A minibinder for the nickel transport protein NikM

The site on NikM, the transmembrane subunit of a nickel transport complex, poses a problem of mixed chemistry. It consists mostly of loops, in which aromatic rings and exposed backbone lie among acidic and basic side chains. A binder must cover the rings while compensating the polar groups for the water it displaces.

Target sequence: MKKISVLMMLLTLSISSAFAHALWIETASTGKKGQPQEVKVFFGEYEGREPDSAKKWFSNLKEFSLVLTAPDGRTKVLKATPDLLCYKTTFTPDQDGSYILSIVHEVKDIYENAKIEYYAFANVAVGNTPKVNAAFPANALFSFRPEQPVLKVGEAITHAIVYNKAPFATQKLSIVLPDNKKEEPKTDTKGKFVFKPAQSGNYFLEAFAEDKTPGKLGEKNYDKVWHVTTYFIAVN

Starting binder, 82 residues: SEPISYDELYQQAAALLREMGATEAQMRELEVVFEEGRDDPNRLYFELTQLLRRVNEQVGGTPKAKALKKEMRRRLDAFVDQ

Folding the sequences together gives this model.
């Protein structure tokens, strides 16, 4: 049939900037104890602000599990409801400290002979001097790990990227700036990069990893796993 | 307001991709996308948007290519909603 065409498409997808869809979380990066805070989950193209309508999400994407990790490490699944272009929910911080919002999602349909694993993260700092929350979910195999809880214009911070419990060393990532321009820095040999925002607004970080290990998802064969991780930051 | 057929949507997508500057290989990819997506509109939506992104990147992300990509997404949204 047309399987040769599908194989040719895999060659064009090896560049992380060419992978169009991402799963991402949007929420304020700071919060206030006792005040409800909205959290939105999007699927689509962040660059150009082209989210898919909630009813059009591919495969099982709408069945995501949004996990809130409190500063003390306790977790809670947040139940989100569909809106036109996203799923949304709220949480009310009840502690000072940093909260982690996370999604780890296995797509149940094969695409281009790949199984897709989506990861999405956001941090919410509550209180005056919150510490970084290190209590990431055990299944967050591909994640951005900020080393500071609050990001301010003109202040440099270090982020790490972890993949399969090891540093994501000397690898590309992308950053979409508030003005929609894109930067493509690389991690160092310890899987770290330094980021210094020059403007207030929303920043979208994305990284891609390909695992060429074949396998089966139910009765469906795949040749490789594509891991796509995102991190959303609202800078004041 | 008048519904369009799946084959009409394919013809519109083919015309737009050619105008964007899609290669022969990418036009063959479009055939596969529509073949595999016929009974799975969310798969069609996902795969067509992936192809549109790759064509846009290949031609350098010109304002014309971006506008055509956005127009194709608008038509796809309308088709799924009919």
């Amino acid at each position: 049939m047309k399987k040769i065409s599908v194989l040719m498409m895999l060659l064009t997808l090896s560049i992380s900037s060419a992978f169009a869809h991402a799963l991402w979380i949007e929420t304020a990066s700071t919060g206030k104890k006792g005040q409800p805070q909205e959290v939105k989950v999007f699927f689509g193209e962040y660059e150009g602000r082209e989210p898919d309508s909630a009813k059009k999400w591919f495969s099982n994407l709408k069945e995501f599990s949004l996990v809130l990790t409190a500063p003390d490490g306790r977790t809670k699944v947040l139940k989100a409801t569909p809106d036109l272009l996203c799923y949304k929910t709220t949480f009310t911080p009840d502690q000072d400290g940093s909260y982690i919002l996370s999604i780890v999602h296995e797509v149940k349909d094969i695409y281009e002979n790949a199984k897709i694993e989506y990861y999405a993260f956001a941090n919410v700092a509550v209180g005056n001097t919150p510490k970084v929350n290190a209590a990431f979910p055990a299944n967050a195999l591909f994640s951005f790990r900020p080393e500071q809880p609050v990001l301010k214009v003109g202040e440099a911070i270090t982020h790490a990227i972890v993949y399969n419990k090891a540093p994501f060393a000397t690898q590309k990532l992308s950053i979409v700036l508030p003005d929609n321009k894109k930067e493509e820095p690389k991690t160092d040999t310890k899987g770290k990069f330094v980021f210094k925002p020059a403007q207030s607004g929303n920043y979208f970080l994305e990284a891609f990893a390909e695992d060429k290990t074949p396998g089966k998802l139910g009765e469906k064969n795949y040749d490789k796993v594509w891991h796509v991780t995102t991190y959303f930051i609202a800078v004041n | 307001s008048e519904p369009i057929s799946y084959d009409e949507l394919y013809q519109q997508a083919a015309a737009l991709l050619r105008e964007m500057g899609a290669t022969e290989a990418q036009m063959r990819e479009l055939e596969v996308v529509f073949e595999e997506g016929r009974d799975d509109p969310n798969r069609l939506y996902f795969e067509l948007t992936q192809l549109l992104r790759r064509v846009n990147e290949q031609v350098g992300g010109t304002p014309k290519a971006k506008a055509l990509k956005k127009e194709m997404r608008r038509r796809l949204d309308a088709f799924v909603d009919q």

Binder helix 3 lies across the target's H21, F43, F58 and Y111, while helix 4 offers charged partners to target E45, E50, D52, K55 and K56. Each step below alters the best design so far and is compared with it. All structures and binding effects are computed rather than measured, and the predictions may be mistaken.

1. N42→T has a neutral predicted effect. In helix 3, the asparagine rests against target K56 and W57 and forms a hydrogen bond to the W57 backbone. Threonine keeps the packing without the bond, which suggests that this bond adds little. N42 stays.

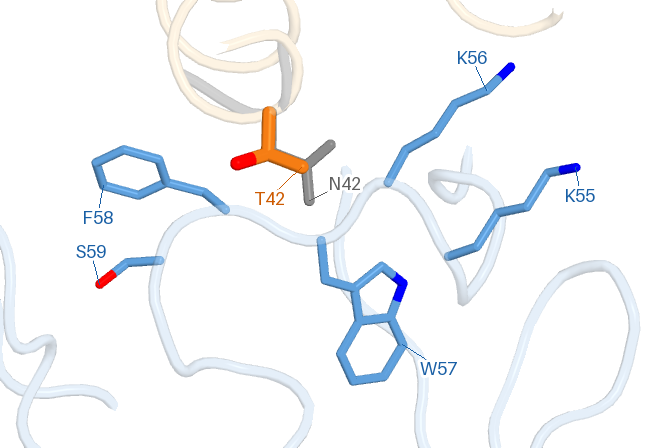
N42→T beside target K56 and W57, with the old side chain in gray, the new one in orange and target residues in blue. In every panel, a dashed line is a polar contact in that particular model; the text counts only contacts that most of the models share.

2. For N42→D/F46→Q/K70→R, the predicted effect is strongly negative. The variant cannot be placed reliably on the target, so its contacts are unknown. Removing binder F46 from among target H21, F43, F58 and Y111 is a plausible cause, but it cannot be separated from the new charge at position 42 or the change at the peripheral K70 of helix 4.

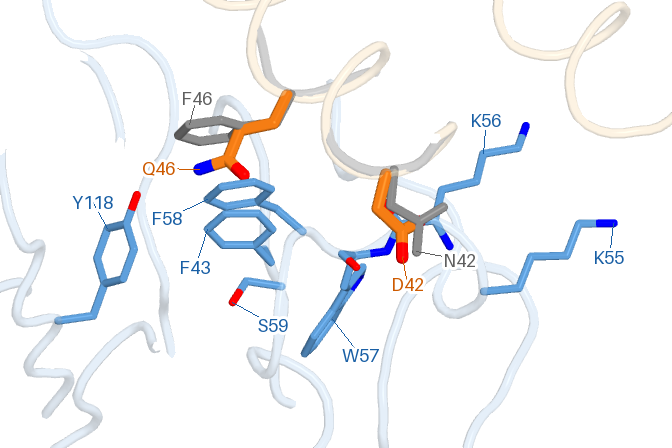
F46→Q and N42→D laid onto the earlier design's pose, near target F43, K56, W57 and F58.

3. Q50→E has a positive predicted effect and is carried forward. Like the glutamine, this helix 3 glutamate forms hydrogen bonds to the backbone of target A20 and H21 and to the H21 side chain. Its packing shifts from target A20 to F19 and H21, with Y111 retained. A charged carboxylate may accept the same bonds more strongly than an amide, though binder R53 also moves away from target E47 and K182.

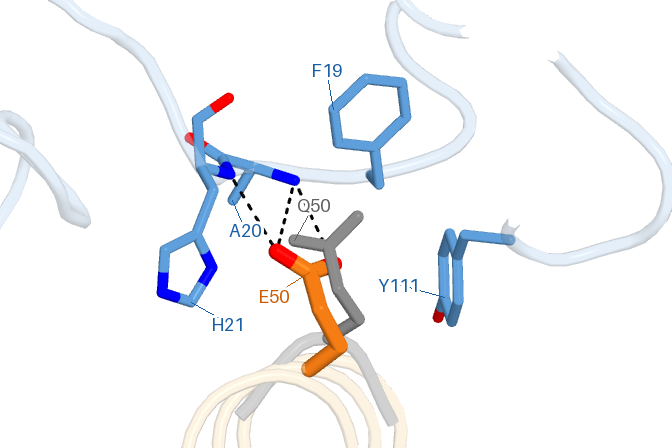
Q50→E with target F19, A20, H21 and Y111.

4. The predicted effect of F46→Y/E47→Q/V80→L is negative. Binder Y46 keeps the aromatic neighbours of F46 and adds a hydrogen bond to target Y118, while Q47 still meets target Y111 and L80 still meets target K56. These contacts do not explain the decline, and no single change can be blamed.

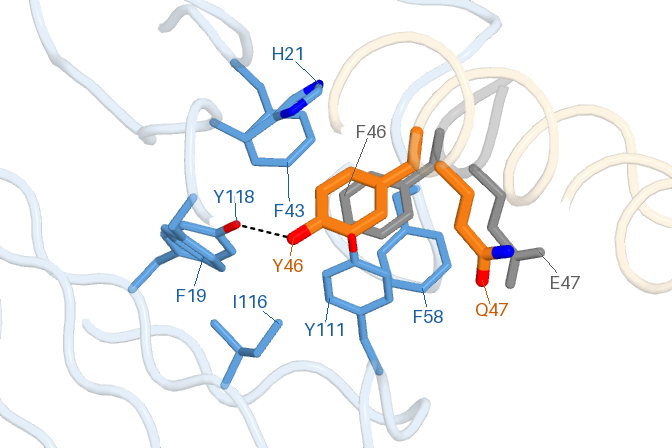
F46→Y and E47→Q among target H21, F43, F58, Y111 and Y118.

5. With Y45→K, the predicted effect is large and negative. The helix 3 tyrosine lies against both D52 and K56 of the target. Lysine gains a salt bridge to D52, but gives up the packing on K56 and brings a positive charge close to it. A neutral ring seems better suited to a position flanked by opposite charges.

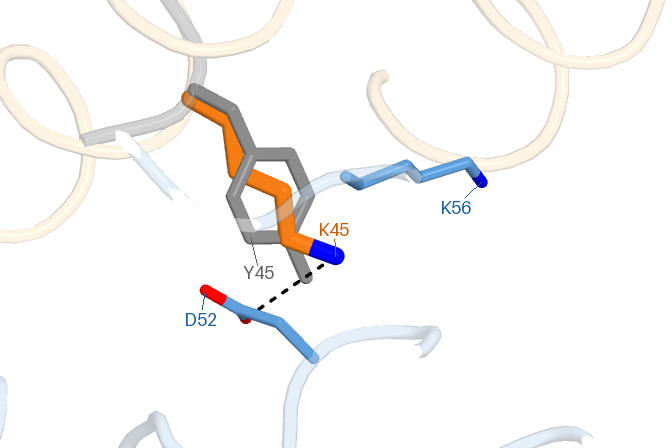
Y45→K beside target D52 and K56, with the old binder laid onto the new pose.

6. R73→K makes little predicted difference. From helix 4, arginine pairs with target E50 and D52 and bonds to the backbone of P51. Lysine keeps the D52 salt bridge and bonds to the backbone of target E50 instead. Either cation appears to serve this acidic loop, and R73 remains.

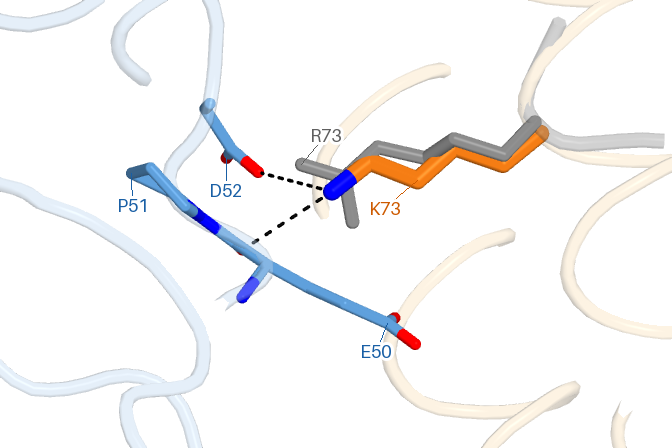
R73→K with target E50, P51 and D52.

7. The predicted effect of R53→H is positive, and the histidine joins the best design so far. Arginine at this helix 3 position lies along target F19, A20 and E45. Histidine settles against target A18 and A20 and forms a hydrogen bond to the S17 backbone, while binder E50 gains contact with A20. The compact ring may fit this stretch of small residues more closely.

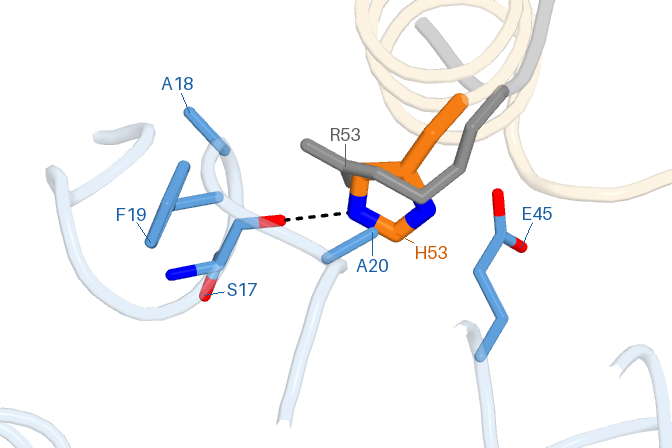
R53→H near target S17, A18, F19, A20 and E45.

8. Y45→H is neutral in its predicted effect and is not adopted at this step. Histidine touches target D52 and K56 just as tyrosine does, with small gains and losses elsewhere. Set beside the lysine result, this suggests that a largely uncharged ring suffices here.

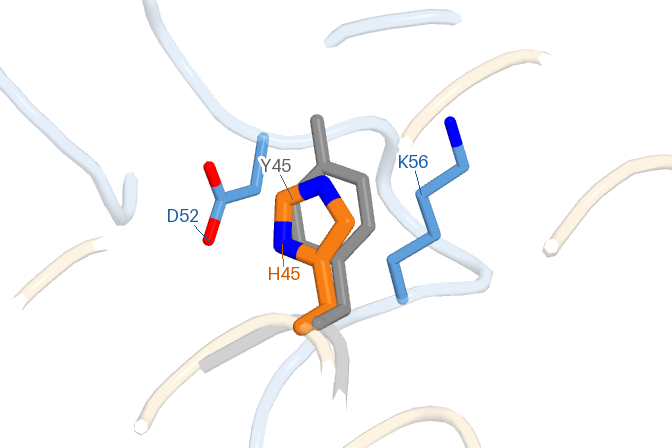
Y45→H beside target D52 and K56.

9. F46→V has a strongly negative predicted effect. Valine still touches target F19, H21, F58 and Y111, but no longer reaches F43. Binder H53 and R54 also lose their hydrogen bonds to target S17 and Y111, respectively. The smaller side chain probably underfills the aromatic pocket and unsettles neighbouring contacts along helix 3.

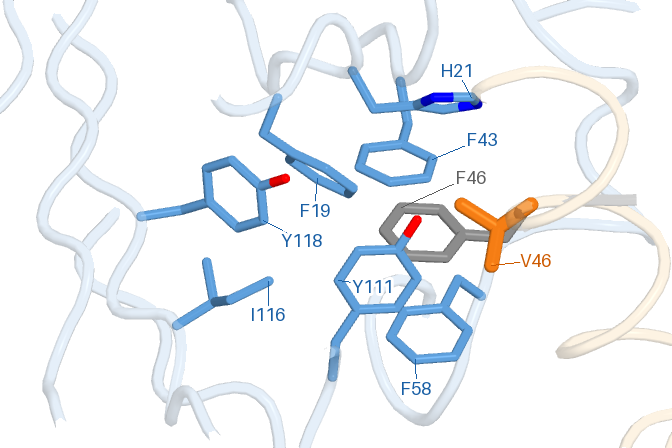
F46→V among target F19, H21, F43, F58 and Y111.

10. Together, E29→R/Y45→H/E57→V have a positive predicted effect, and all three are carried forward. In helix 2, E29 has no steady partner, whereas arginine lies against target E112 and forms a salt bridge with it. Binder H45 keeps the contacts with target D52 and K56, and position 57 only grazes target S17 before and after. Replacing an acid near E112 is a plausible source of the gain, but this step does not isolate it.

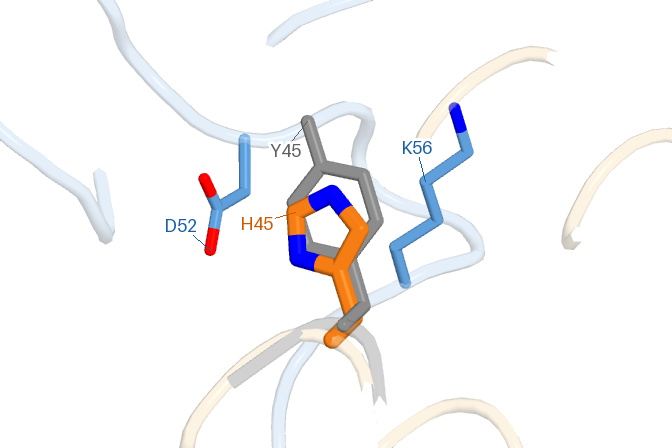
The Y45→H change with target D52 and K56.

11. For F46→I/E47→Y/D77→E, the predicted effect is negative by a wide margin. Isoleucine reaches target F43 but loses Y111, although binder Y47 covers target F58 and Y111 and bonds to the I110 backbone. In helix 4, E77 gives up the salt bridge and hydrogen bond that D77 makes with target K56. Both the missing ring at position 46 and the looser hold on K56 could contribute.

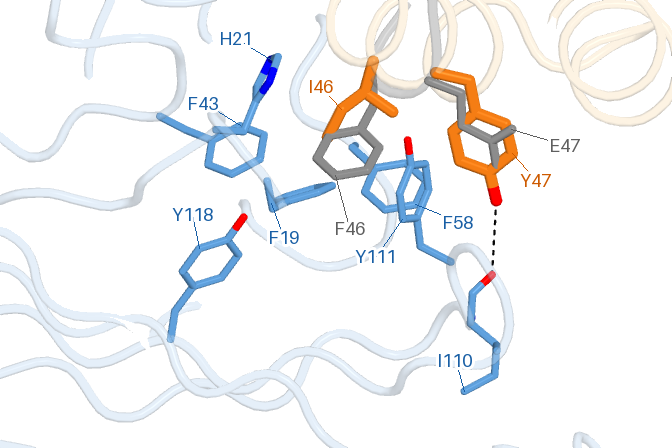
F46→I and E47→Y with target H21, F43, F58, I110 and Y111.

12. R29→E has a negative predicted effect. The salt bridge to target E112 gives way to two acids in close proximity, and binder R43 loses its bond to the backbone of target I110. Glutamate does touch target S5, but charge repulsion probably outweighs that contact. This reversal supports a role for position 29 in the gain at step 10.

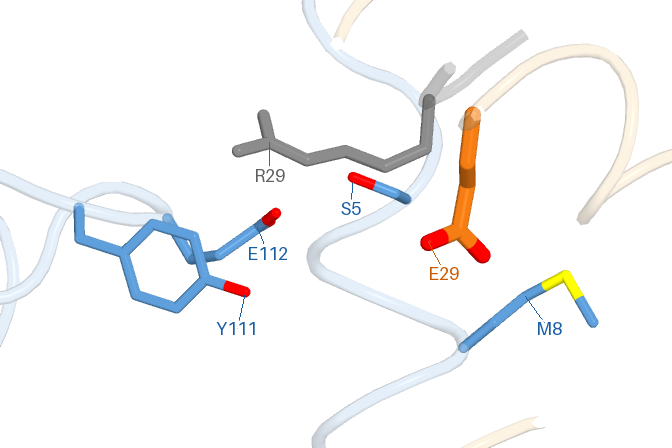
R29→E near target S5, M8, Y111 and E112.

13. T49→N leaves the prediction essentially unchanged. The helix 3 threonine sits against target H21 and E45, which asparagine only brushes. Either this packing matters little or new contacts by binder F46 and R73 make up for it. T49 is retained.

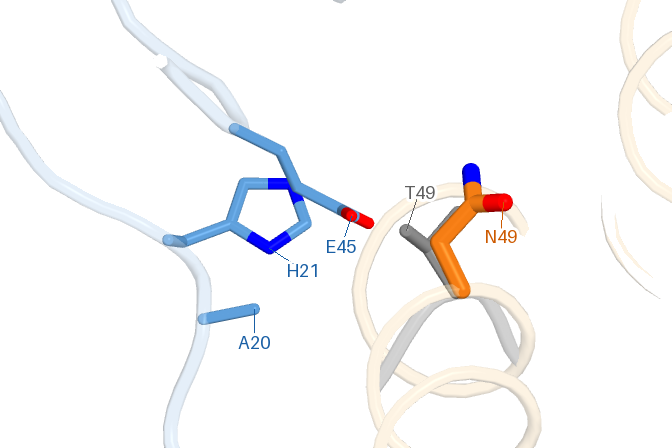
T49→N with target A20, H21 and E45.

14. The predicted effect of R29→N is neutral, so R29 stays. Asparagine loses the salt bridge to target E112 and finds no lasting contact of its own. Since glutamate is penalized here and asparagine is not, avoiding a negative charge appears to matter more than forming the ion pair.

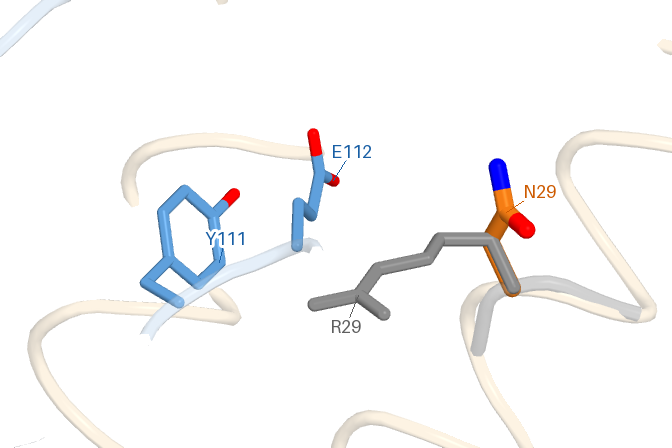
R29→N near target Y111 and E112.

15. N42→P/T49→S/H53→R gives a negative predicted effect. Proline loses the hydrogen bonds to the backbone of target K55 and W57, and serine scarcely reaches target H21. Arginine keeps the bond to target S17 and pairs with target E45 and E47, but also approaches the positive K182. The cost cannot be assigned to one change, and the added salt bridges do not offset it.

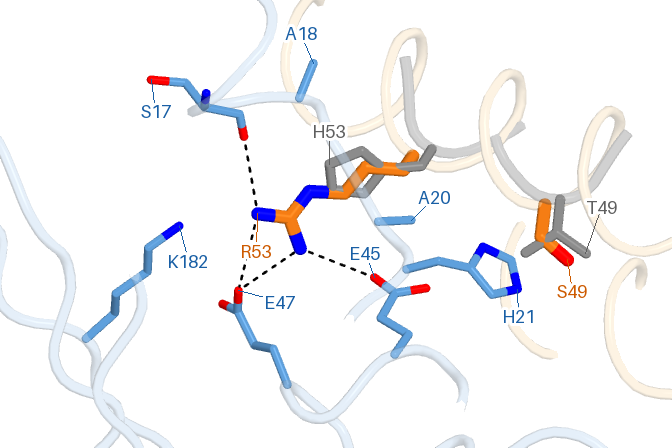
H53→R and T49→S with target S17, A20, H21, E45, E47 and K182.

16. With R54→N, the predicted effect is negative. Arginine extends from helix 3 to form a hydrogen bond with target Y111 and a salt bridge with E112. The shorter, neutral asparagine makes neither and rests on target S17 instead, so reach and positive charge are probably useful here.

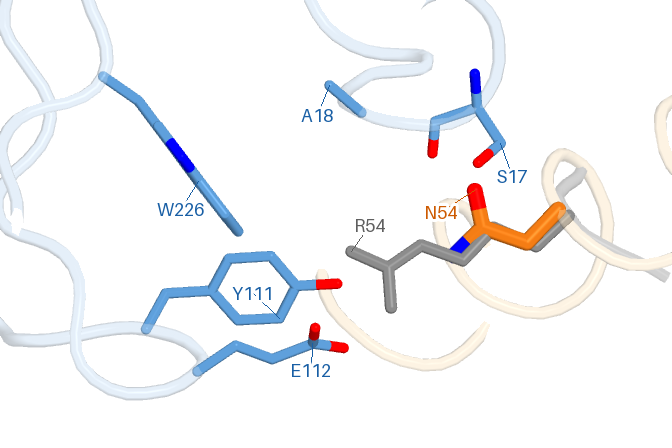
R54→N near target S17, A18, Y111 and E112.

17. E47→A has no appreciable predicted effect, and E47 is kept. Alanine still touches target Y111, so the carboxylate seems dispensable. Binder R43 loses its salt bridge to target D109, and R54 its hydrogen bond to Y111, without evident cost. This hints that the loss at step 16 owes more to the E112 salt bridge.

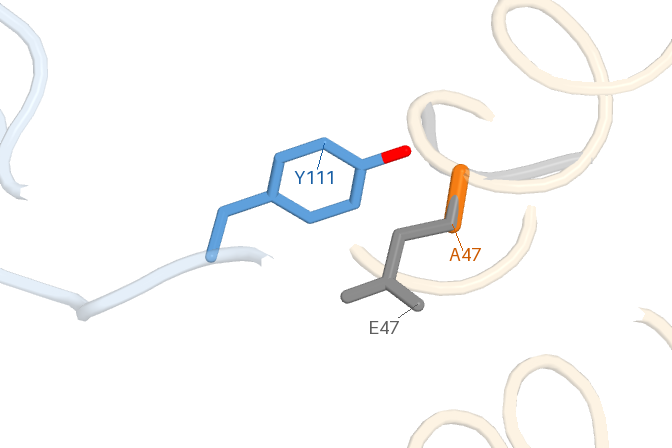
E47→A beside target Y111.

18. The predicted effect of F46→Y alone is negative. Tyrosine keeps the contacts with target H21, F43, F58 and Y111 and bonds to Y118, while binder D77 loses its salt bridge to target K56. Burying the hydroxyl may cost more than its hydrogen bond returns, which could also account for step 4. F46 stays.

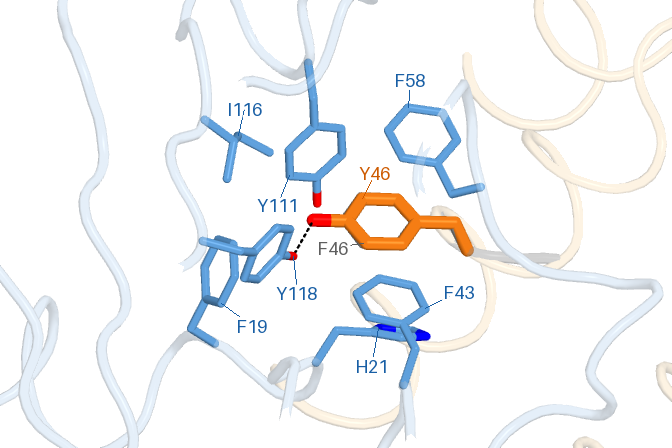
F46→Y among target H21, F43, F58, Y111 and Y118.

The best design overall is that of step 10, which differs from the start by E29→R/Y45→H/Q50→E/R53→H/E57→V. It ranks far above the starting design in predicted binding, and its interface is modelled with confidence.

Final sequence: SEPISYDELYQQAAALLREMGATEAQMRRLEVVFEEGRDDPNRLHFELTELLHRVNVQVGGTPKAKALKKEMRRRLDAFVDQ

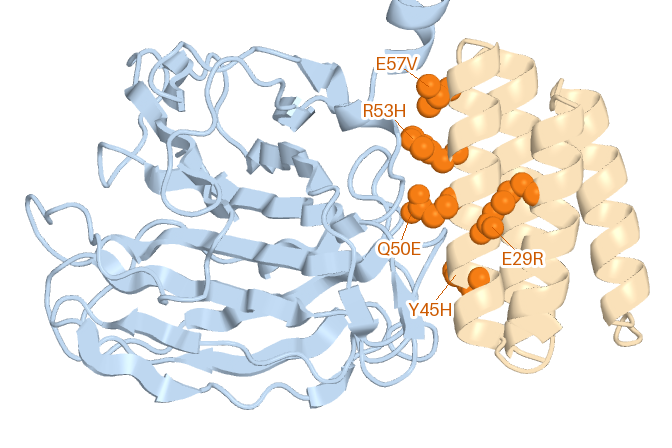
The whole final complex, with the target in pale blue, the binder in pale orange and the side chains that differ from the start as orange spheres.

The predictions favor an interface carried by binder helix 3, with phenylalanine at position 46 in the pocket formed by target H21, F43, F58 and Y111. Around it, they favor glutamate at 50 against the backbone of target A20 and H21, histidine at 53 beside target S17 to A20, and arginine at 54 within reach of target E112. Binder position 45 suits a ring, either tyrosine or histidine, against target D52 and K56.

At the edges there is more latitude. Binder position 29 accepts arginine or asparagine, 73 accepts arginine or lysine, and 42, 47 and 49 tolerate threonine, alanine and asparagine, respectively. The modelled penalties fall on a small side chain or an added hydroxyl at 46, lysine at 45, a short neutral residue at 54, and an acid at 29 facing target E112. An extra hydrogen bond or salt bridge does not by itself improve predicted binding, especially if it brings a polar group into the aromatic pocket or a charge beside another of the same sign.